# Side-chain replacements in a nanobody directed at a probable phosphoheptose isomerase

Target, a probable phosphoheptose isomerase: MKNITKEFLKESITIKQKLLDEKYINKIVEAGEIILKAVKNGNKILTCGNGGSAADAQHFATELVIRYNKERPSIPAIALSSDASVVTAASNDYGYEFVFSRQIEGLGKAGDVLIGITTSGNSKNVHKAFETAKELGMKTICLNGKSGGTINNLNLDSNLIIPSNTTARIQEAHINIIHIWCELIDQIIYKVNETN

Starting nanobody: QVQLVESGGGLVQAGGSLRLSCAASRRLPNDISAAWFRQAPGKEREFVAKILIGLGFATYGDSVKGRFTISRDNAEYLVYLQMDSLKPEDTAVYYCAAGDLVKADYVAGDYDYWGQGTQVTVSS

Here is the predicted structure of the unmutated complex.
């Protein structure tokens, strides 16, 4: 049992070391700049995902609406998996693949950001959410994994493919990146005059 | 209100290098983008490079990628443009600019503050 524990921790360390490569750092920061511009402009952040990725989407929205670390004004954000009435009605009336895209039709505006979270890149409802977001002139960011799946074909503004085939390791990296983006918001937008 | 002053321009032979400096009258805030634009005679100002001060994230115009590097000092008073492998077509007046993260992008009208410019001449 101790050997299994060490091996899973070593896998997580290996993934984090891969993410220190300049190409991944640049992609994380590039997506971060998209988010920073939207936040400063007063645009909304919409987040979506399934299962553990729905929890990550909700986590990010919470960090934005309430706070991450530093006290600051609320940032408009909505996790599209959170309203049970919406999720059940969309699934019943249109099919589960439309559960996020239907909400985006009503809530999204040009300049808003969609953050779709998927470990495979093959979640149909996340794929359709990105299609709808693009039609509305939203910015599109995917926290992705494995080979990147069908989402690779969507020409998103940012597509962050975690270099792992293990869902749990991918999700660990996704929450790490979410917290990095939260820190960038605090430091770039709200800490600019703190040291004076 | 920030004032920007460029320096480091001059005459250089093709294949040579120059480093331009842009001095800000006060510390540049983290949410400011600084940029270099250039203007050849009879042409509009062309985007060269920009850097988001707080992140150090740099973006380049297609004509200068791989040859030019934008950077800033740790105190956030100076912005640099390292120009390598210079070509005669790089001959222009180079302007330092600064603007808010939201607006500051690839067009000169996106920037609120400008320096007076420094001449770079690349001889063949």
């Amino acid at each position: 049992m101790k050997n299994i524990t060490k091996e899973f921790l070593k896998e997580s360390i290996t993934i984090k070391q891969k993410l220190l490569d300049e190409k991944y750092i640049n992609k994380i920061v590039e997506a971060g700049e998209i988010i920073l511009k939207a936040v400063k402009n007063g645009n909304k952040i919409l987040t979506c995902g399934n299962g553990g990725s729905a929890a990550d989407a909700q986590h990010f929205a919470t960090e934005l609406v309430i706070r991450y670390n530093k006290e600051r004004p609320s940032i408009p954000a909505i996790a599209l998996s959170s309203d049970a009435s919406v999720v059940t009605a969309a699934s019943n009336d249109y099919g589960y693949e439309f559960v996020f895209s239907r909400q985006i039709e009503g809530l999204g505006k040009a300049g808003d950001v969609l953050i779709g979270i998927t470990t495979s890149g093959n979640s149909k409802n996340v794929h359709k959410a990105f299609e709808t977001a693009k039609e509305l002139g939203m910015k599109t960011i995917c926290l992705n994994g494995k080979s990147g799946g069908t989402i690779n074909n969507l020409n998103l503004d940012s597509n962050l493919i975690i270099p792992s085939n293990t869902t749990a390791r991918i999700q660990e990296a996704h929450i790490n990146i979410i917290h990095i983006w939260c820190e960038l918001i605090d430091q770039i937008i709200y800490k600019v005059n703190e040291t004076n | 209100q920030v004032q920007l002053v460029e320096s480091g321009g001059g005459l250089v032979q093709a294949g040579g290098s120059l480093r331009l400096s842009c001095a800000a009258s006060r510390r540049l805030p983290n949410d400011i983008s600084a940029a270099w634009f250039r203007q050849a005679p009879g042409k509009e100002r062309e985007f060269v490079a920009k850097i988001l001060i707080g992140l150090g994230f740099a973006t380049y115009g297609d004509s200068v990628k791989g040859r030019f590097t934008i950077s800033r000092d740790n105190a956030e008073y100076l912005v640099y443009l390292q120009m390598d492998s210079l070509k005669p077509e790089d001959t222009a007046v180079y302007y330092c600019a600064a603007g808010d993260l939201v607006k500051a992008d690839y067009v000169a009208g996106d920037y609120d503050y400008w320096g007076q410019g420094t001449q770079v001449t690349v001889s063949s």

The site is mainly helical. It combines the target's nonpolar Val29, Leu36, Leu184 and Ile188 with its charged Glu30, Glu33, Lys37 and Lys40, and all three nanobody binding loops (CDR1, CDR2 and CDR3) reach it. Numbering is sequential along each chain and follows no antibody scheme.

All structures and effects are computed, and none is confirmed by experiment. Every replacement is made in the nanobody, and each design is compared with the parent sequence, the best one up to that point.

## Asn30 to Met and Ser33 to Tyr

For binding to the target, this CDR1 pair is predicted to be beneficial. Met30 keeps the contact that Asn30 makes with target Ile188 but gives up a hydrogen bond to the backbone of target Gln187. Ser33 has no steady partner, whereas Tyr33 lies against target Glu33 and Lys37 and hydrogen-bonds to both. In CDR3, Leu101 gains contact with target Lys40, while Asp100 loses its salt bridge to that lysine.

Methionine suits a nonpolar neighbor, and tyrosine offers both a broad ring and a hydroxyl, so either may contribute. Both are carried forward in the new parent sequence.

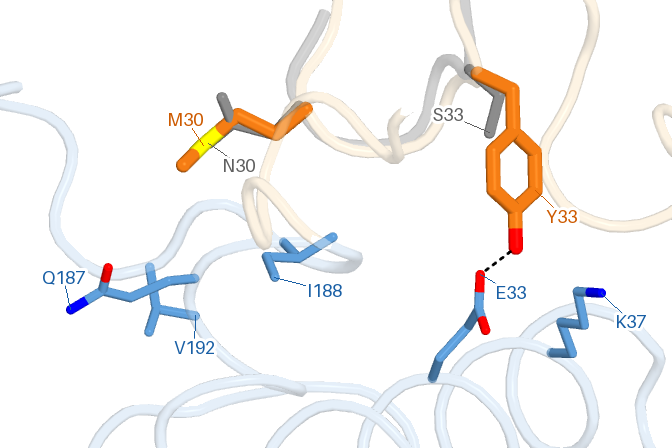
Asn30 to Met and Ser33 to Tyr near target Glu33, Lys37, Gln187 and Ile188, with old side chains gray, new ones orange and target residues blue. Here and below, any dashes link polar atoms that lie close in one sampled model; the text goes by what most predictions agree on, which may be fewer bonds.

## Met30 to Arg and Gly54 to Val

Here a CDR1 and a CDR2 replacement are examined together. Predicted binding is greatly diminished, and the nanobody has no reliable placement. In the parent, Met30 rests against target Ile188 and Gly54 grazes it. A charge beside this nonpolar residue, or a branched side chain where there was none, could be responsible.

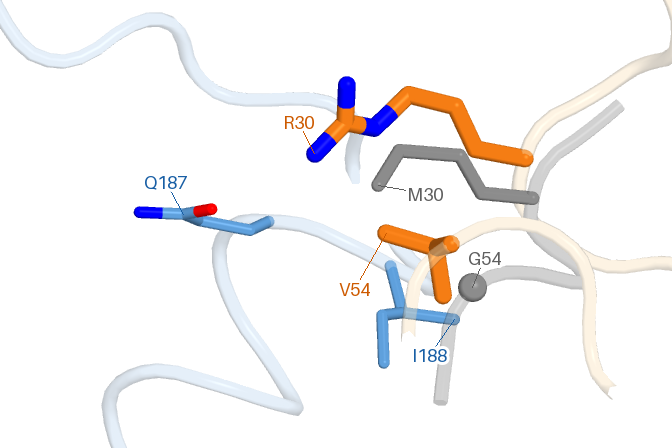
Met30 to Arg and Gly54 to Val, with target Gln187 and Ile188.

## Tyr33 to Arg and Leu101 to Ser

In this variant, the modelled association with the target is far weaker than in the parent, with no dependable binding geometry. Arginine could in principle pair with target Glu33, but it removes the ring and brings positive charge near target Lys37. Serine is probably too small and polar to replace Leu101 against target Leu36, Lys37 and Lys40.

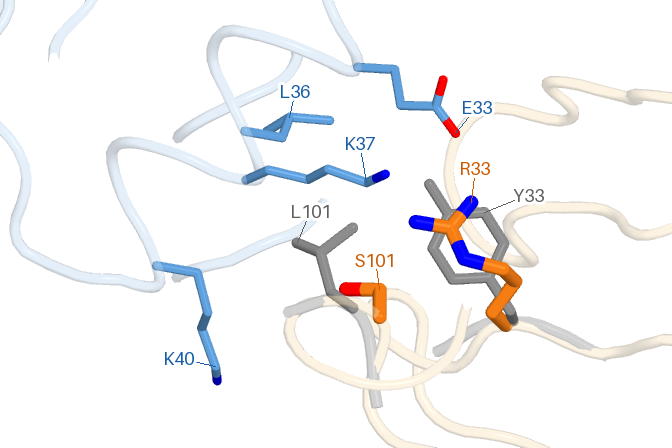
Tyr33 to Arg and Leu101 to Ser, overlaid on the parent's pose, with target Glu33, Leu36, Lys37 and Lys40.

## Asp31 to Thr and Val102 to Ile

With these replacements in CDR1 and CDR3, the predicted interaction is sharply weakened and the arrangement of the complex becomes uncertain. Threonine lacks the charge behind the salt bridge from Asp31 to target Lys40. Isoleucine is a conservative change, although its extra carbon may crowd target Lys40 and Asn41, which Val102 touches.

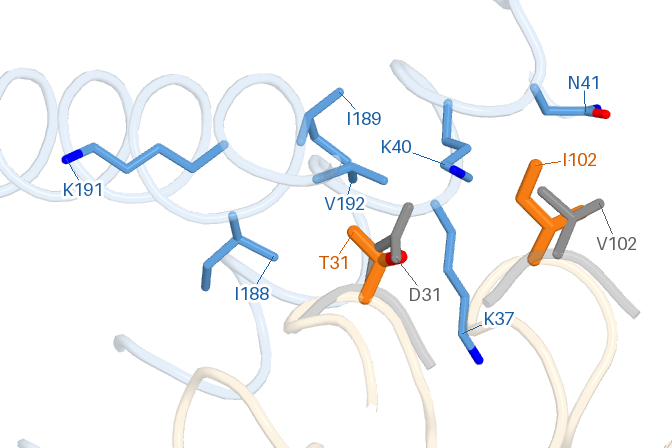
Asp31 to Thr and Val102 to Ile, with target Lys40, Asn41 and Ile188.

## Gly54 to Pro and Leu55 to Pro

For target binding, these adjacent CDR2 prolines are predicted to be highly detrimental, and no credible complex emerges. The parent's Leu55 nestles among target Glu33, Leu36, Leu184 and Ile188. Proline has less reach and restricts the backbone, so the pair may both vacate this patch and reshape the loop.

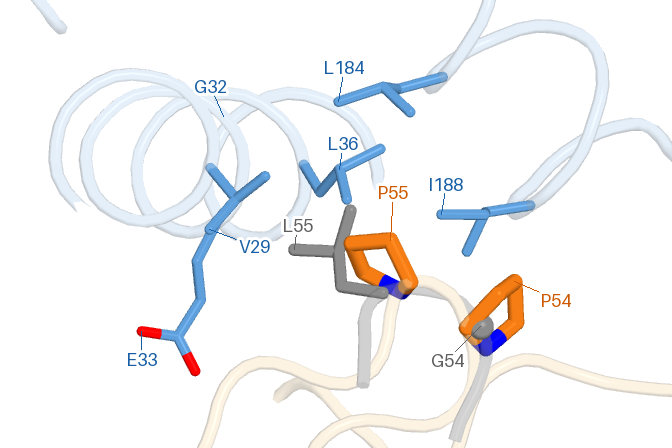
Gly54 to Pro and Leu55 to Pro, overlaid on the parent's pose, with target Leu36, Leu184 and Ile188.

## Tyr33 to Leu and Leu52 to Arg

This design alters CDR1 and CDR2 together. Computed binding is much reduced, leaving the nanobody's position unresolved. Leucine cannot make the side-chain hydrogen bonds of Tyr33. Leu52 only brushes target Glu33 and Leu36, and a long, charged arginine may fit poorly so near the nonpolar patch.

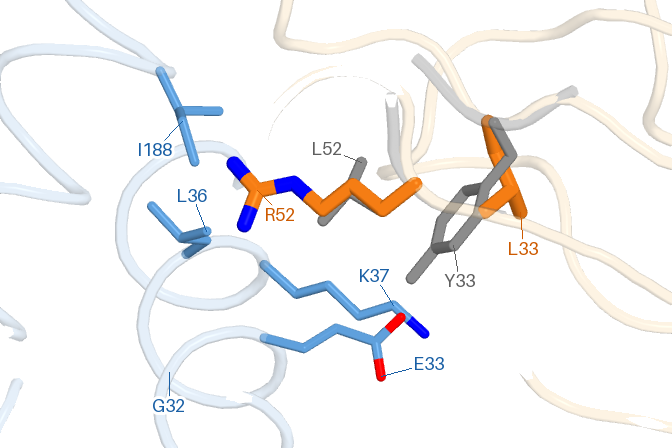
Tyr33 to Leu and Leu52 to Arg, overlaid on the parent's pose, with target Glu33, Leu36 and Lys37.

## Arg26 to His, Leu52 to Met, Phe57 to Leu and Leu101 to Ile

In this variant, the modelled association is stronger than in the parent. Position 26 has no steady target contact before or after. In CDR2, Met52 extends the light contacts of Leu52 to target Ile188, and Leu57 meets target Val29, Glu30 and Glu33 just as Phe57 does. Ile101 retains target Leu36, Lys37 and Lys40 as partners.

Elsewhere, Leu55 gains contact with target Val29. Asp31 leaves target Ile188 and settles against Lys40, adding a backbone hydrogen bond, while Tyr33 no longer lies against target Lys37. The three interface replacements stay nonpolar and may refine the fit, but none can be credited alone. All four are carried forward in the new parent sequence.

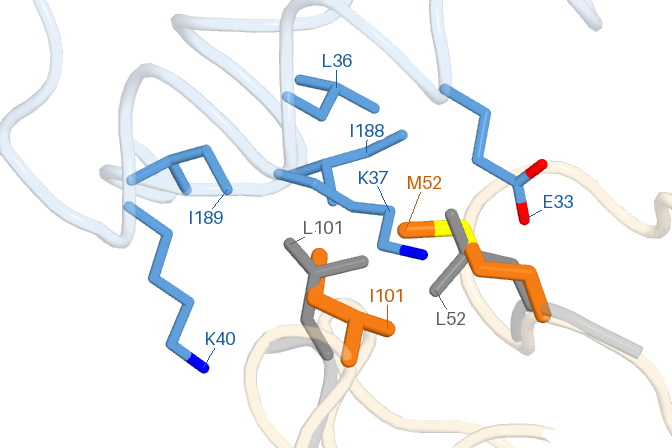
Leu52 to Met and Leu101 to Ile, with target Glu33, Leu36, Lys37, Lys40 and Ile188.

## Leu57 to Tyr and Ile101 to Phe

With these two aromatic replacements, the predicted interaction is greatly weakened. Tyr57 only skims target Val29, Glu30 and Glu33, where Leu57 sits closely. Phe101 keeps the partners of Ile101 and also reaches target Ile189. Tyr33 recovers close contact and hydrogen bonding with target Lys37, but Asp31 loses its close contact and backbone hydrogen bond with target Lys40. The larger side chains may shift the nanobody, at a cost that the new contacts do not repay.

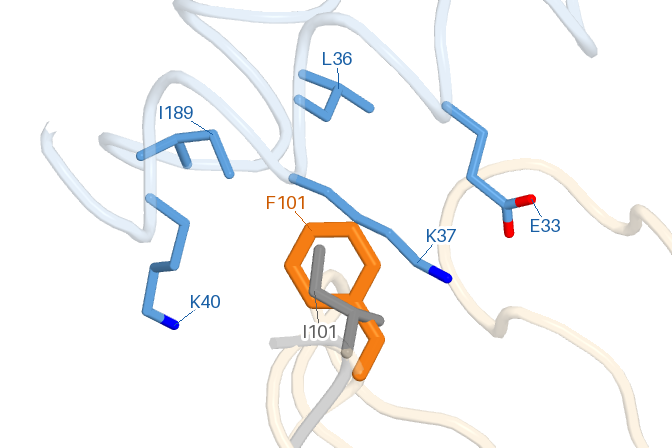
Ile101 to Phe, with target Leu36, Lys37, Lys40 and Ile189.

## Gly54 to Arg and Leu57 to Asn

For binding, this CDR2 pair is predicted to be very unfavorable, and no trustworthy pose results. Arginine puts bulk and charge where Gly54 just reaches target Ile188. Asparagine is close to leucine in size but polar, and probably covers target Val29 less well.

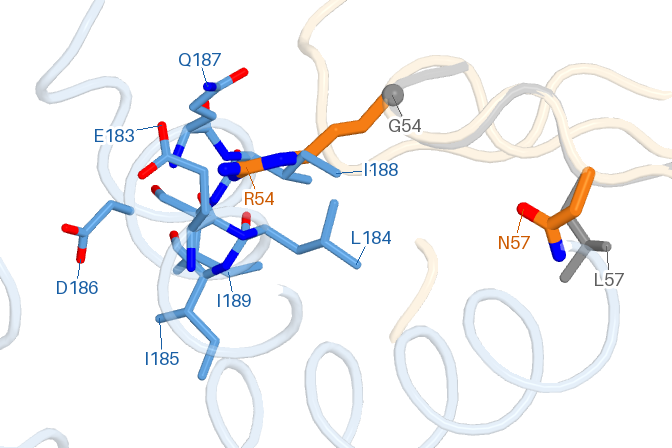
Gly54 to Arg and Leu57 to Asn, overlaid on the parent's pose, with target Leu184, Gln187 and Ile188.

## Tyr33 to Glu, Lys50 to Thr, Leu57 to Phe and Asp100 to Glu

Here replacements in all three loops are examined. Predicted binding is greatly diminished, with no settled orientation. The new glutamate at position 33 would face the target's own Glu33 as threonine removes the nearby positive charge of Lys50, so repulsion is plausible. Glu100 lengthens a side chain that forms a salt bridge with target Lys40 in this parent. Phe57 occurs in earlier parents and is a less likely cause.

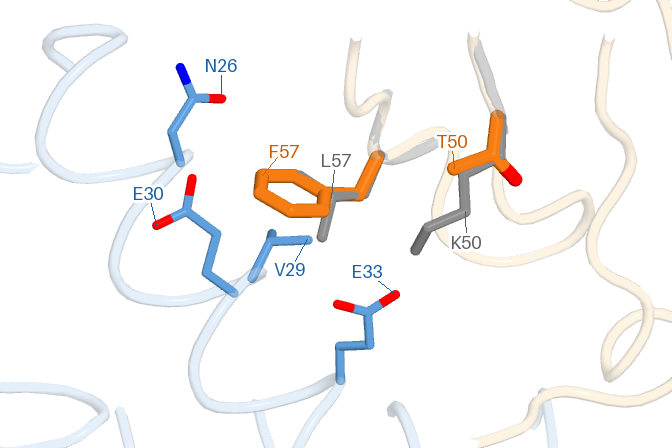
Lys50 to Thr and Leu57 to Phe, overlaid on the parent's pose, with target Val29, Glu30 and Glu33.

## Met30 to Asn, Leu55 to Ile, Leu57 to Tyr and Ile101 to Phe

In this variant, the modelled association is far weaker than in the parent, and its geometry is uncertain. It repeats the unfavorable Tyr57 and Phe101 pair, which may suffice to explain the loss. Asn30 restores the starting residue beside target Ile188, and Ile55 moves a branch point within the nonpolar patch. Neither effect is separable.

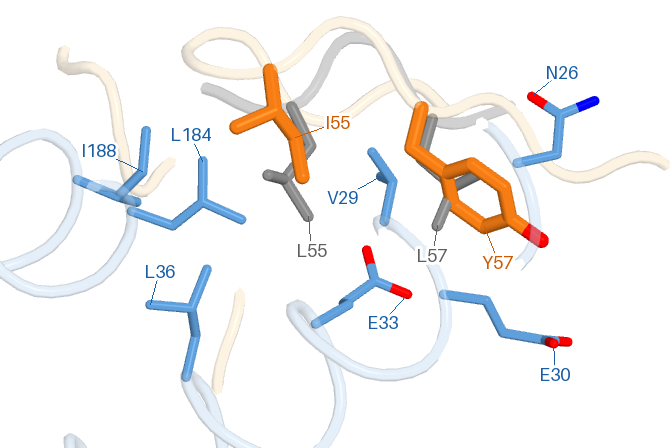
Leu55 to Ile and Leu57 to Tyr, with target Val29, Glu33, Leu36, Leu184 and Ile188.

## Tyr33 to Ile and Val102 to Tyr

With this pair, the computed interaction is severely weakened and the nanobody cannot be placed reliably. Isoleucine gives up the hydrogen bond from Tyr33 to target Glu33. Tyrosine at position 102 may be too large for the space that valine occupies against target Lys40 and Asn41.

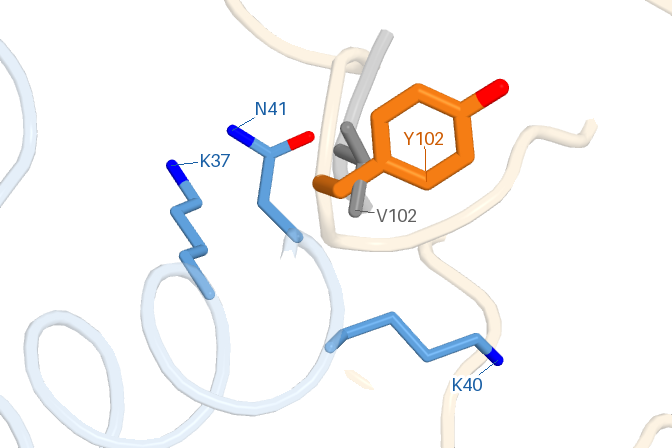
Val102 to Tyr, with target Lys37, Lys40 and Asn41.

## Met52 to Arg, Leu55 to Val, Ile101 to Tyr and Val102 to Lys

For binding, these CDR2 and CDR3 replacements are predicted to be strongly detrimental, yielding no well-defined complex. Arg52 and Lys102 add positive charge near a lysine-bearing helix, the latter directly beside target Lys40. Val55 shortens the side chain that spans the nonpolar patch, and Tyr101 adds bulk by target Leu36. Any of these could contribute.

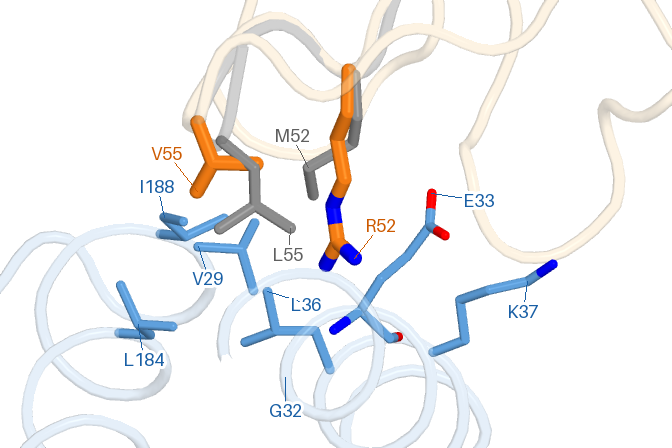
Met52 to Arg and Leu55 to Val, overlaid on the parent's pose, with target Val29, Glu33, Leu36, Leu184 and Ile188.

## Asp31 to Gly and Leu57 to Tyr

This design pairs a smaller CDR1 residue with a larger CDR2 residue. Predicted binding falls steeply, and the pose is left in doubt. Glycine removes the carboxylate that, in this parent, forms salt bridges with target Lys40 and Lys191. Tyr57 again replaces the leucine beside target Val29, so the loss cannot be assigned to charge alone.

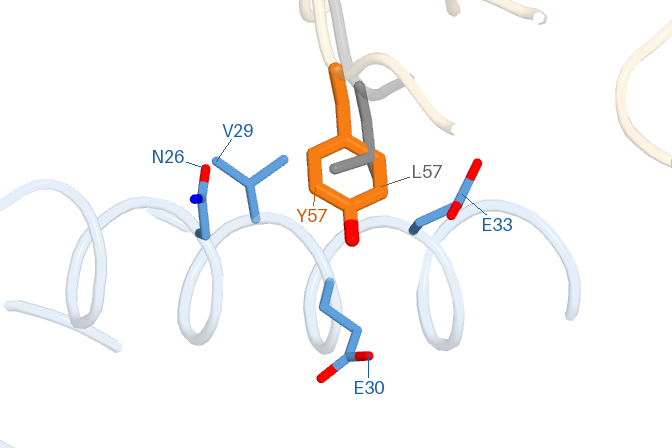
Leu57 to Tyr, with target Val29, Glu30 and Glu33.

## Arg27 to Leu, Tyr33 to Trp, Gly54 to Ser and Asp105 to Glu

In this variant, the modelled association is much weaker than in the parent, without a convincing placement. Leucine cannot keep the salt bridge from Arg27 in CDR1 to target Glu194. Tryptophan stays aromatic but lacks the tyrosine hydroxyl at target Glu33. Ser54 and Glu105 enlarge residues that only graze target Ile188 and Lys37, respectively, and those contacts say little about their effect.

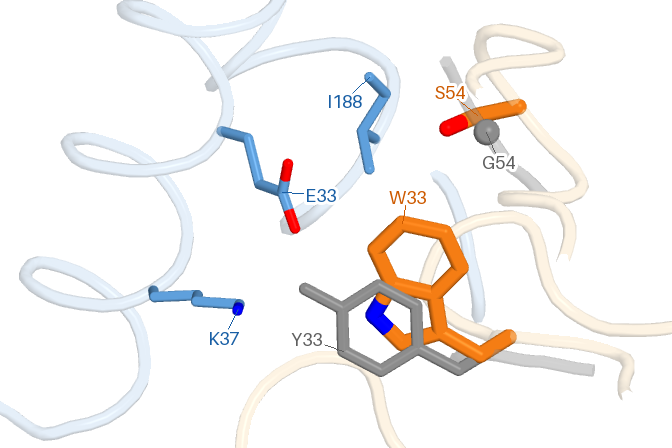
Tyr33 to Trp and Gly54 to Ser, with target Glu33, Lys37 and Ile188.

## Asp31 to Asn and Ile101 to Val

With these two conservative replacements, the predicted interaction is greatly weakened, and no dependable pose is found. Asparagine keeps the shape of Asp31 but not the charge that pairs with target Lys40 and Lys191. Valine offers one carbon less to target Leu36, Lys37 and Lys40. Charge at one position, size at the other, or both appear to matter.

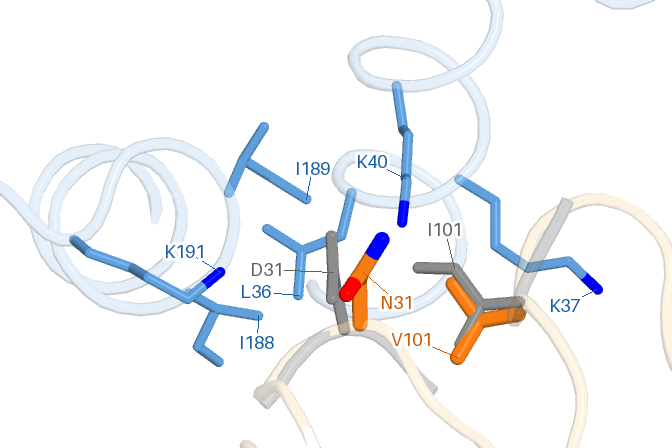
Asp31 to Asn and Ile101 to Val, overlaid on the parent's pose, with target Leu36, Lys37, Lys40 and Lys191.

## Ile101 to Gln and Val102 to Tyr

For binding, this CDR3 pair is predicted to be highly detrimental, and the complex is poorly defined. The parent's aliphatic side chains lie against target Leu36, Lys37, Lys40 and Asn41. Because lysine has a long hydrocarbon stem, this surface may suit them better than a polar amide and a bulky ring.

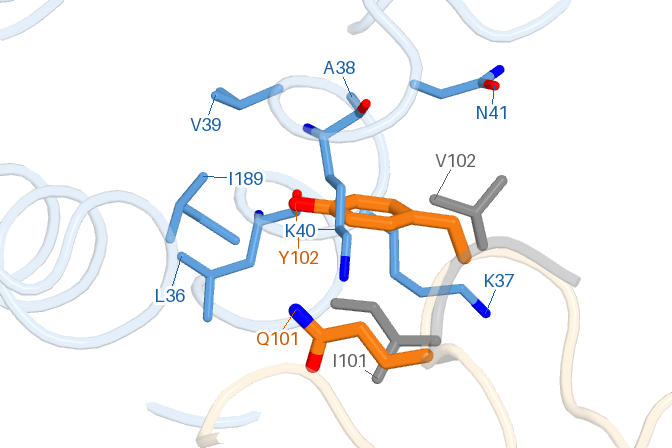
Ile101 to Gln and Val102 to Tyr, overlaid on the parent's pose, with target Leu36, Lys37, Lys40 and Asn41.

## The best design and the preferences of the site

The best design carries Arg26 to His, Asn30 to Met, Ser33 to Tyr, Leu52 to Met, Phe57 to Leu and Leu101 to Ile. Its predicted binding is far better than that of the starting nanobody, although confidence in its interface is moderate.

Final nanobody: QVQLVESGGGLVQAGGSLRLSCAASHRLPMDIYAAWFRQAPGKEREFVAKIMIGLGLATYGDSVKGRFTISRDNAEYLVYLQMDSLKPEDTAVYYCAAGDIVKADYVAGDYDYWGQGTQVTVSS

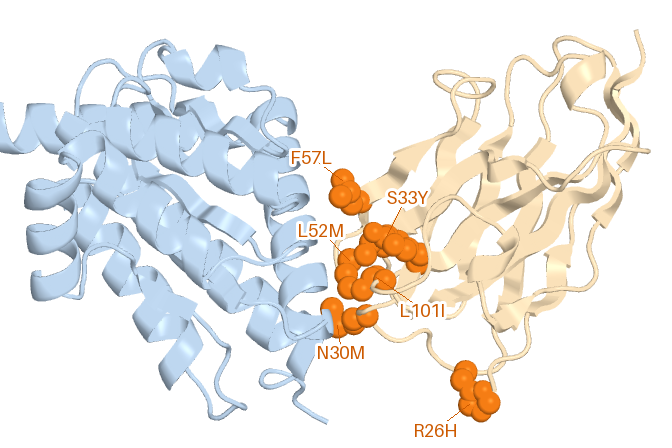
The final complex, with the target pale blue, the nanobody pale orange and side chains that differ from the start as orange spheres.

Because no replacement is tested alone, preferences at individual positions are inferences. The predictions favor medium-sized nonpolar side chains over the target's helices: Leu55 across target Val29, Leu36, Leu184 and Ile188, Met30 against target Ile188, and Leu57 beside target Val29. In CDR3 they favor Ile101 and Val102, which together cover target Leu36, Lys37, Lys40 and Asn41.

The favored polar contacts are a hydrogen bond from Tyr33 to target Glu33 and salt bridges from Asp31 to target Lys40 and Lys191, from Asp100 to target Lys40, and from Arg27 to target Glu194.

The predictions argue against removing the charge of Asp31, exchanging Tyr33, adding a side chain at Gly54 or shortening Leu55. They also disfavor tyrosine at position 57, aromatic, polar or smaller residues at 101, larger residues at 102, and new positive charge beside the target's nonpolar patch or lysines.